Interviewer: Which surface of the target does the binder cover?

Designer: The target is ferrous iron transport protein A, and the binder, an antibody Fv, covers a helix and the neighbouring strands and loops. Every structure and binding outcome here is computed, not measured.

Interviewer: The target sequence is: MKNLREAKIGETVTVVKLRGEGAVKRRIMDMGLTKGATVYIRKVAPLGDPIEVTVRGYELSLRKADAELIDVE

The starting design, numbered sequentially along each chain, is: VH: QVQLLQSGAELVRPGASVTLSCKASGYTSGGGPRHWVKQTPVRGLDWIGAFPPRFDRQASNQKVKGRAILTADKSSSTAYMELRSLTSEDSAVYYCTRFRGGEFRPVWGTGTTVTVSS VL: DVLMTQTPLSLPVSLGGQASISCRSSQSFPNKALLAELEWYLQKPGQSPKLLIYKASSRASGVPDRFSGSGSGTDFTLKISRVETEDLGVYYCFQSLRPPVTFGGGTKLEIK

Folding the sequences together gives this model.
């Protein structure tokens, strides 16, 4: 299962599952990164952190650690 | 189910500011941020912006040029929009909404009418 | 900005007739990205907008099958068969793939 950190610039993916627990998971969900959401990979910094994406009509910067918890297809 | 309850109609003078509120009831985690949308008869629906989960950043349409200040209070589940330096062109119905996200249905508030008159 | 050009602006129809509304984006995106975030809304007089179609062709819950959406790339169409009084209002297409979020200019469906 591919995760969001592994997605490439210009790719559009769909969230399949969130890993993690507690406050981290709630934070990711509150950003709109929930099952079925469409995520567009806008930019990836040279070291893969952060990742800038578009979701639910807004742009969001994600840390590598959070992106690794988001399974996509 | 989730409802977005918006504050009441506002009558304001040009140059003033107004703050609109949008309280979510029945909210479930995963809903995403509240967005604000302006509606006039001539232009239809225009996106103003959103206050993303990182509360120190907002996304906004260049058309408002920084006049819209979007905030949220997590403890009360209430989103706010302050619109500054009002002109008659700001007379509109303002909606707060939560757009569709995956399996989550969109939710629209009832709208707040703002009338700017001299 | 992704501009959504909607035609016609006004669409008179007979009750029981058929309506067709066009929405064209100023940009296309790879991997069917716009199709995934292309929606149609109906706003009836005095009401908030309500979702009719999502992902360009999927009907929202409770929407009758006389509403159908189609299209891909930059060109999208909403068709309404057997128009009823409850269908009157303003129809908007909508994209949320790239900010700023943009709506079509609206199509007012009205009786001839």
């Amino acid at each position: 299962m591919k995760n969001l950190r592994e997605a490439k610039i210009g790719e559009t993916v769909t969230v399949v599952k969130l890993r993690g627990e507690g406050a981290v998971k709630r934070r990711i969900m509150d950003m709109g990164l929930t099952k079925g959401a469409t995520v567009y990979i806008r930019k990836v910094a040279p070291l893969g952190d952060p990742i800038e994406v578009t979701v639910r009509g807004y742009e969001l910067s994600l840390r590598k650690a959070d992106a690794e918890l988001i399974d996509v297809e | 189910q989730v409802q977005l309850l918006q504050s009441g109609a506002e009558l304001v003078r040009p140059g003033a500011s107004v703050t609109l509120s949008c309280k979510a009831s029945g909210y479930t985690s995963g809903g995403g941020p509240r967005h604000w949308v302006k509606q006039t008869p001539v232009r239809g629906l225009d996106w103003i912006g959103a206050f993303p989960p990182r509360f120190d950043r907002q996304a906004s349409n260049q058309k408002v040029k920084g006049r819209a200040i979007l905030t949220a209070d997590k403890s009360s589940s209430t989103a706010y929009m302050e619109l500054r330096s009002l002109t008659s062109e700001d007379s509109a119905v303002y909606y707060c909404t939560r757009f569709r996200g995956g399996e989550f249905r969109p939710v629209w508030g009832t709208g707040t009418t703002v009338t700017v008159s001299s | 900005d992704v501009l959504m050009t909607q035609t016609p602006l006004s669409l008179p129809v007979s009750l029981g007739g058929q309506a067709s509304i066009s929405c064209r984006s100023s940009q296309s995106f790879p991997n069917k990205a716009l199709l995934a975030e292309l929606e149609w809304y109906l706003q009836k007089p005095g009401q908030s907008p309500k979702l009719l179609i999502y992902k360009a062709s999927s009907r929202a819950s409770g929407v009758p099958d006389r509403f159908s959406g189609s299209g891909s790339g930059t060109d999208f169409t909403l068709k309404i068969s057997r128009v009823e009084t409850e269908d009157l209002g303003v129809y908007y297409c909508f994209q949320s793939l790239r900010p700023p979020v943009t709506f079509g200019g609206g199509t007012k469906l009205e009786i001839k």

First comes VL R98Q, in CDR-L3. Claim: it makes a better binder. Agree or disagree?

Designer: Disagree; predicted binding is about equal. Glutamine packs against target Y40 as arginine does, so the charge seems dispensable. The start remains the working design.

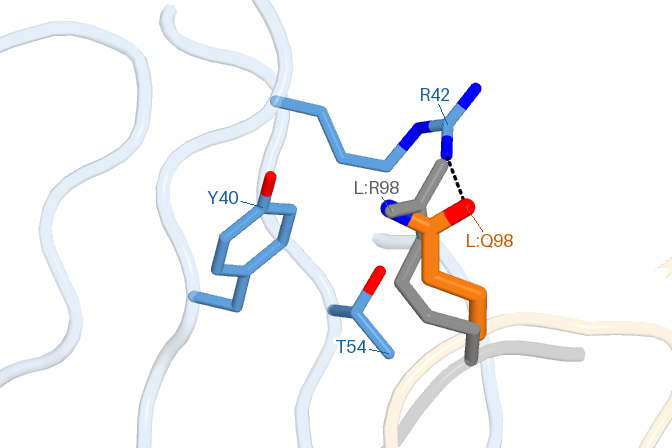
VL R98Q near target Y40, R42 and T54, with the old side chain gray, the new one orange and the target blue. Dashes in these pictures mark polar contacts in a single prediction; some don't hold up in repeat predictions, and the text doesn't count them.

Interviewer: If VL A36V, in CDR-L1, were the only difference, would binding remain the same?

Designer: Yes, in the model. Alanine grazes target T38, while valine finds no steady partner. VL L35 picks up target T12 and V13 as VL A33 releases T12, perhaps an even trade. Alanine stays.

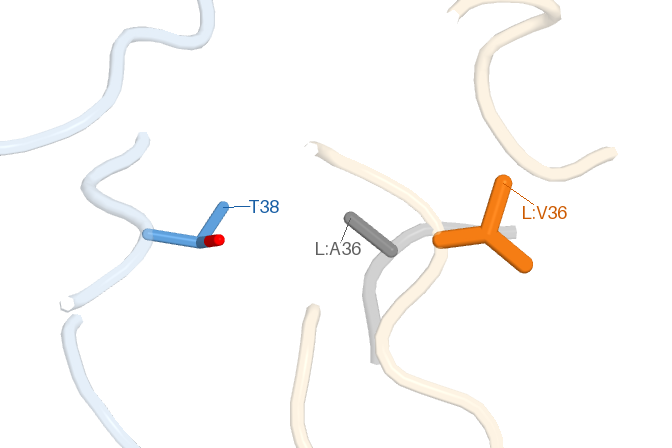
VL A36V beside target T38.

Interviewer: Does VH G102R, in CDR-H3, give better affinity?

Designer: No, predicted affinity is far poorer. Glycine brushes target K35, G36 and A37; with arginine, no convincing complex emerges. A long, positive side chain may be unwelcome so near the backbone and a lysine.

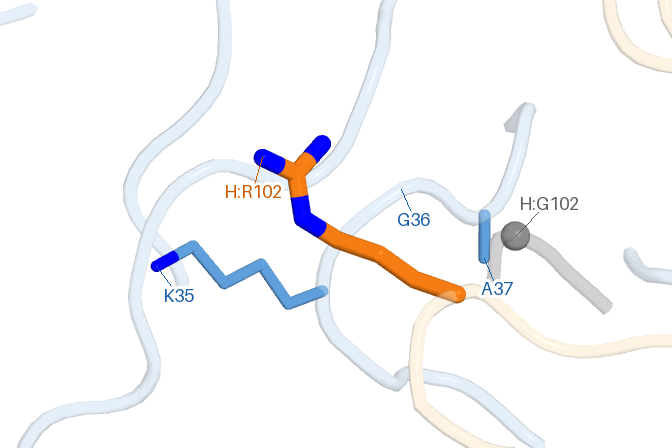
VH G102R by target K35, G36 and A37.

Interviewer: Would you expect VH P33Q, in CDR-H1, to help engage the target?

Designer: No, it should hinder engagement badly. Proline rests on target Y58, and the variant has no reliable placement. The ring probably offers both a nonpolar face and loop rigidity, which glutamine lacks.

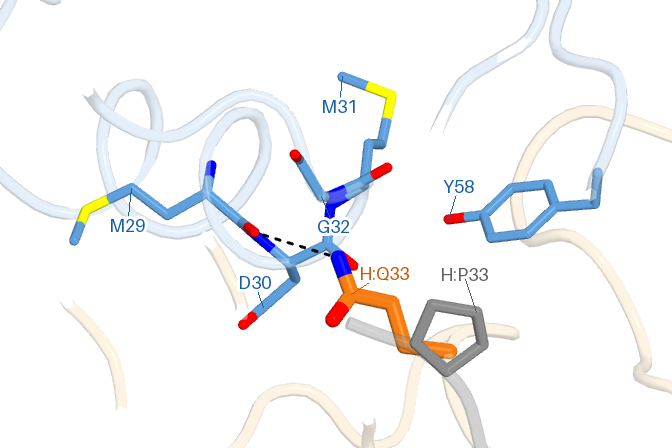
VH P33Q near target M29, D30, M31, G32 and Y58.

Interviewer: Claim: VH G31Y with VH G32S, in that same loop, makes a better binder. Agree?

Designer: Disagree; predicted binding is far worse. Both glycines skim target M29 and R56, and VH G32 also skims target D30 and G32. The variant's position is uncertain. Crowding is plausible, but I cannot blame either change individually.

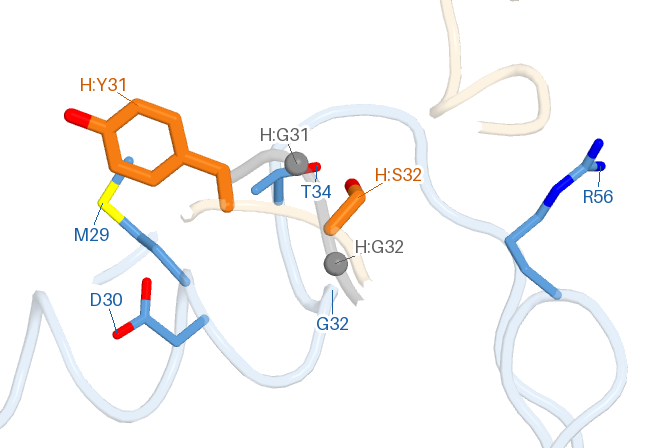
VH G31Y and G32S near target M29, D30, G32, T34 and R56.

Interviewer: With VH G32A alone, would binding remain the same?

Designer: No, it is predicted to decrease. One added methyl group turns those light contacts into an uncertain placement. The position may need glycine's small size or its backbone freedom.

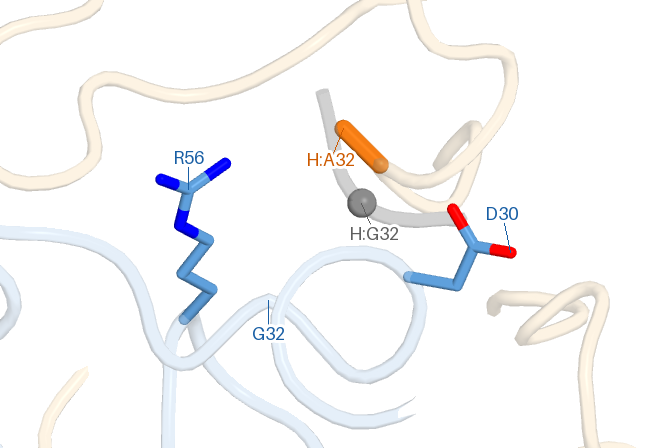
VH G32A beside target D30, G32 and R56.

Interviewer: Does VH R54Y, in CDR-H2, give better affinity?

Designer: Yes, better predicted affinity. Arginine has no steady contact, whereas tyrosine lies against R27, D30 and M31 on the target helix and hydrogen-bonds to D30. The ring likely covers nonpolar surface while removing a positive charge near R27. This becomes the working design.

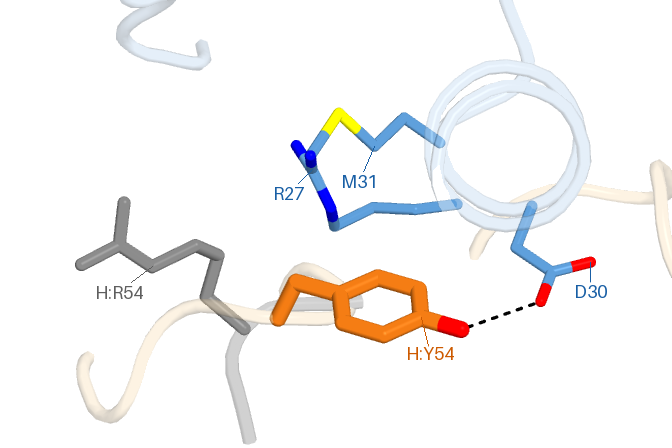
VH R54Y by target R27, D30 and M31.

Interviewer: Would you expect VH G101D with VL V101Y to help?

Designer: No, they should hinder engagement severely. The CDR-H3 glycine lightly touches target T34 and R56, and the CDR-L3 valine packs on target G57. Together the replacements yield no dependable complex. Either larger side chain could crowd these loops.

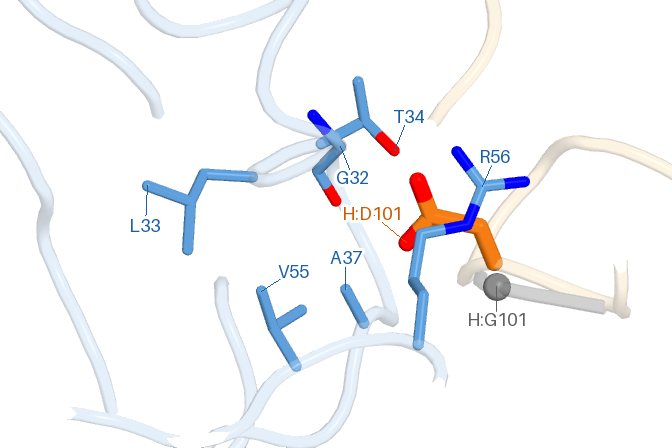
VH G101D, laid onto the earlier design's pose, near target G32, L33, T34, A37, V55 and R56.

Interviewer: Claim: VH G102R, now alongside VH Y54, improves on the working design. Agree?

Designer: Disagree; predicted binding is again far worse. Glycine's close approach to target K35, G36 and A37 gives way to an unresolved placement. The tyrosine apparently cannot compensate.

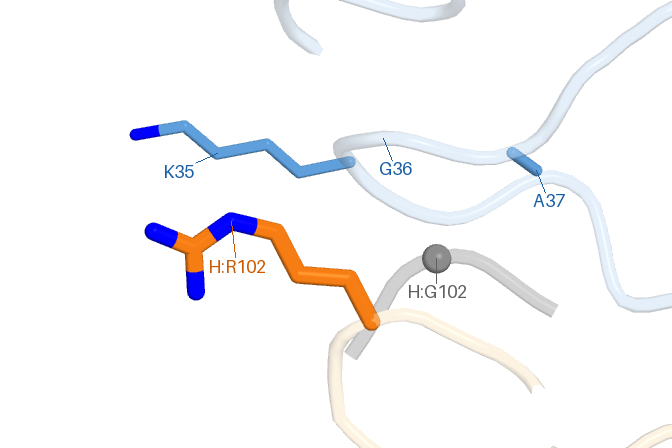
VH G102R, laid onto the earlier design's pose, by target K35, G36 and A37.

Interviewer: If VL R98Y were the only difference, would binding remain the same?

Designer: No, the model has it decreasing. Arginine now hydrogen-bonds to target Y40, while tyrosine holds no steady contact. VL P99 also leaves target Y58, though VH F55 gains target L60. Since glutamine is tolerated in the starting design, a flexible polar chain may fit better than a rigid ring.

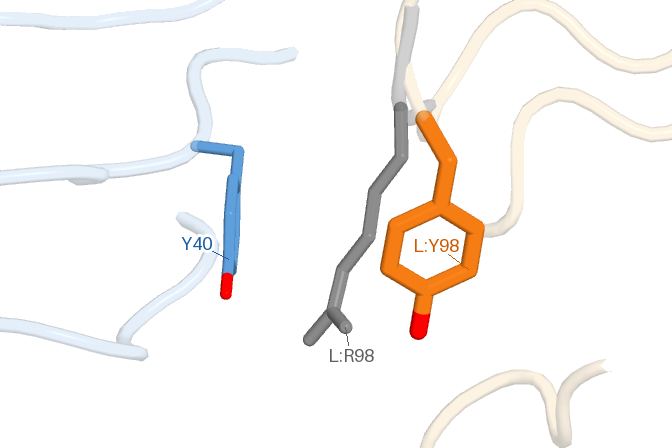
VL R98Y beside target Y40.

Interviewer: Does VH P53N, in CDR-H2, give better affinity?

Designer: No, poorer predicted affinity. Proline packs on target D30, and asparagine has no lasting partner. Neighbouring VH Y54 trades D30 for target L62, R63 and D66, suggesting that proline holds the loop against the helix.

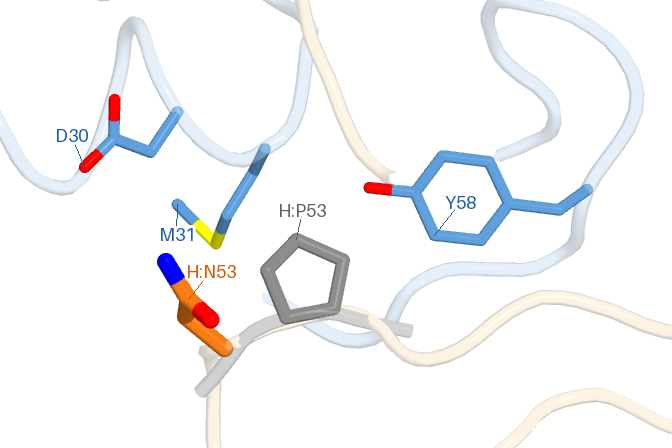
VH P53N near target D30, M31 and Y58.

Interviewer: Would you expect VH R100K with VH G102A to help?

Designer: No, they should hinder engagement greatly. The arginine grazes target R56 and the glycine skims target K35 through A37, but the variant cannot be placed reliably. Losing that glycine is a plausible cause, though neither change is tested alone.

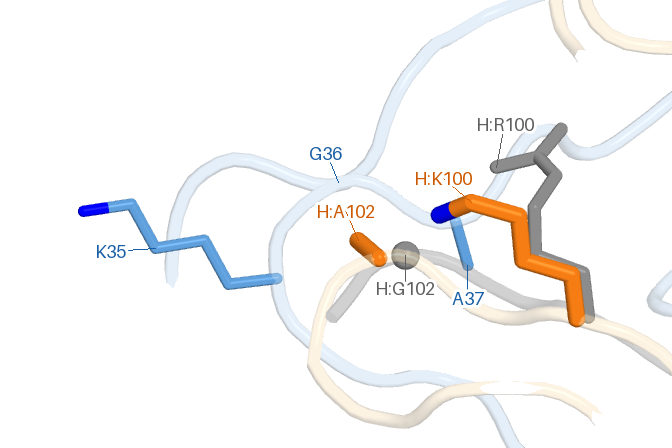
VH G102A and R100K, laid onto the earlier design's pose, near target K35, G36 and A37.

Interviewer: Claim: VH F55Q with VH E103D makes a better binder. Agree?

Designer: Agree, it is predicted to bind better. In CDR-H2, phenylalanine packs on target M31; glutamine instead meets target L60 and hydrogen-bonds to the S61 backbone. In CDR-H3, either acid only brushes target K35. VH Y54 loses target D30, so that bond seems optional. Glutamine's amide suits an exposed strand backbone, but the credit belongs to the pair, and both enter the working design.

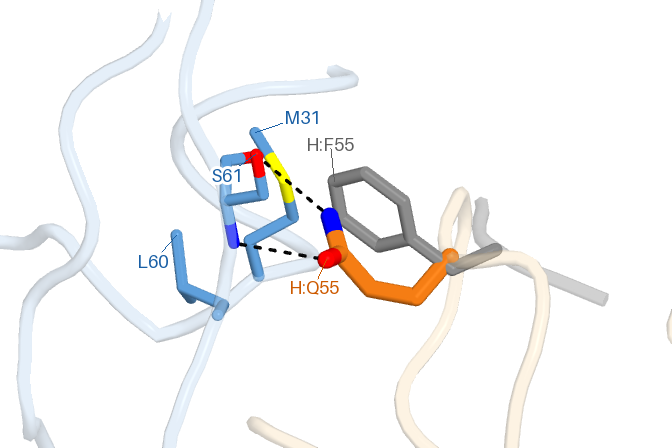
VH F55Q by target M31, L60 and S61.

Interviewer: If VL E37A were the only difference, would binding remain the same?

Designer: Yes, it should. Glutamate packs against and hydrogen-bonds to target T38, and alanine does neither. VL R98 also leaves target Y40, while VH F99 gains packing and a backbone bond with target R56, which may compensate. Glutamate stays.

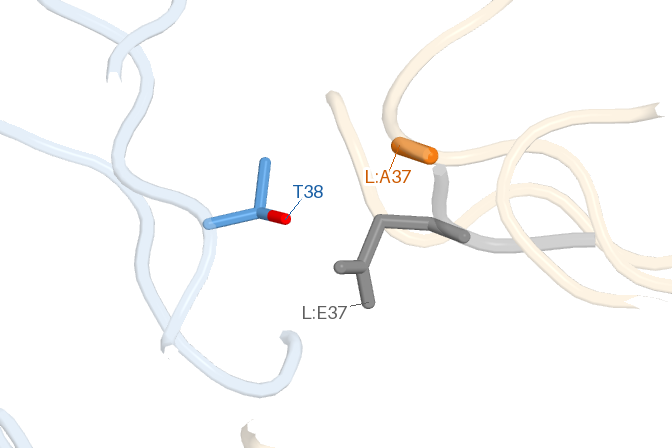
VL E37A beside target T38.

Interviewer: Does VH R100D give better affinity?

Designer: No, poorer predicted affinity. Arginine only grazes target R56, while aspartate hydrogen-bonds to target T34. VH H35 loses target Y58, though VL P99 gains it. With a new bond and less positive charge near R56, the contacts leave the decline unexplained. Arginine stays.

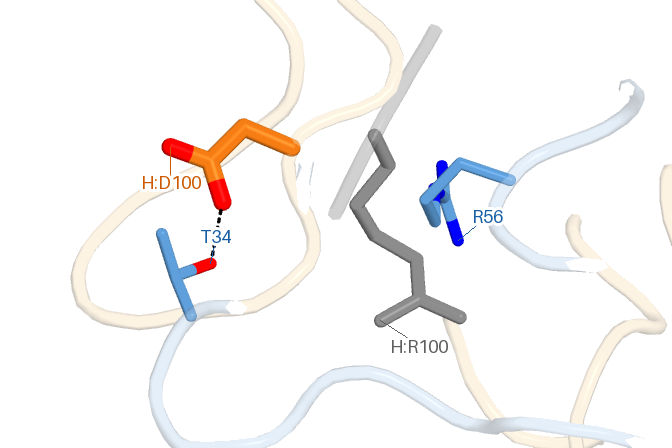
VH R100D near target T34 and R56.

Interviewer: Which design is best overall?

Designer: The one carrying VH R54Y, F55Q and E103D. It is predicted to bind far better than the start, with moderate confidence in its interface.

Its sequence is: VH: QVQLLQSGAELVRPGASVTLSCKASGYTSGGGPRHWVKQTPVRGLDWIGAFPPYQDRQASNQKVKGRAILTADKSSSTAYMELRSLTSEDSAVYYCTRFRGGDFRPVWGTGTTVTVSS VL: DVLMTQTPLSLPVSLGGQASISCRSSQSFPNKALLAELEWYLQKPGQSPKLLIYKASSRASGVPDRFSGSGSGTDFTLKISRVETEDLGVYYCFQSLRPPVTFGGGTKLEIK

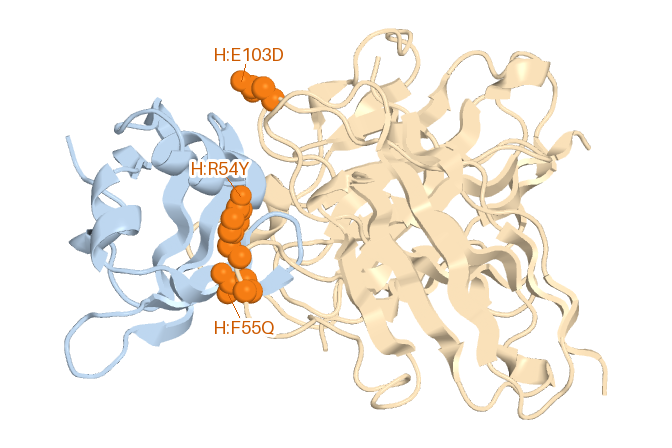
The final complex, with the target pale blue, the binder pale orange and the changed side chains as orange spheres.

Interviewer: What does this target want from a binder?

Designer: The predictions favor compact rings around target Y58, from VH P33, H35 and P52, with VH P53 and an aromatic VH Y54 against the helix. They favor polar VH Q55 by the S61 backbone, at least when paired with VH D103. Target R56 takes backbone hydrogen bonds from VH G30 and G101, and target E52 forms a salt bridge with VH R57, though no step tests that bridge.

VL looks more forgiving around target T38, while position 98 seems to prefer a flexible polar side chain facing target Y40. The predictions argue against replacing VH P33 or P53 with amides, making VH R100 acidic, or enlarging the CDR-H1 and CDR-H3 glycines, most clearly VH G32 and G102. A glycine that hardly touches this target may still leave no room for a side chain.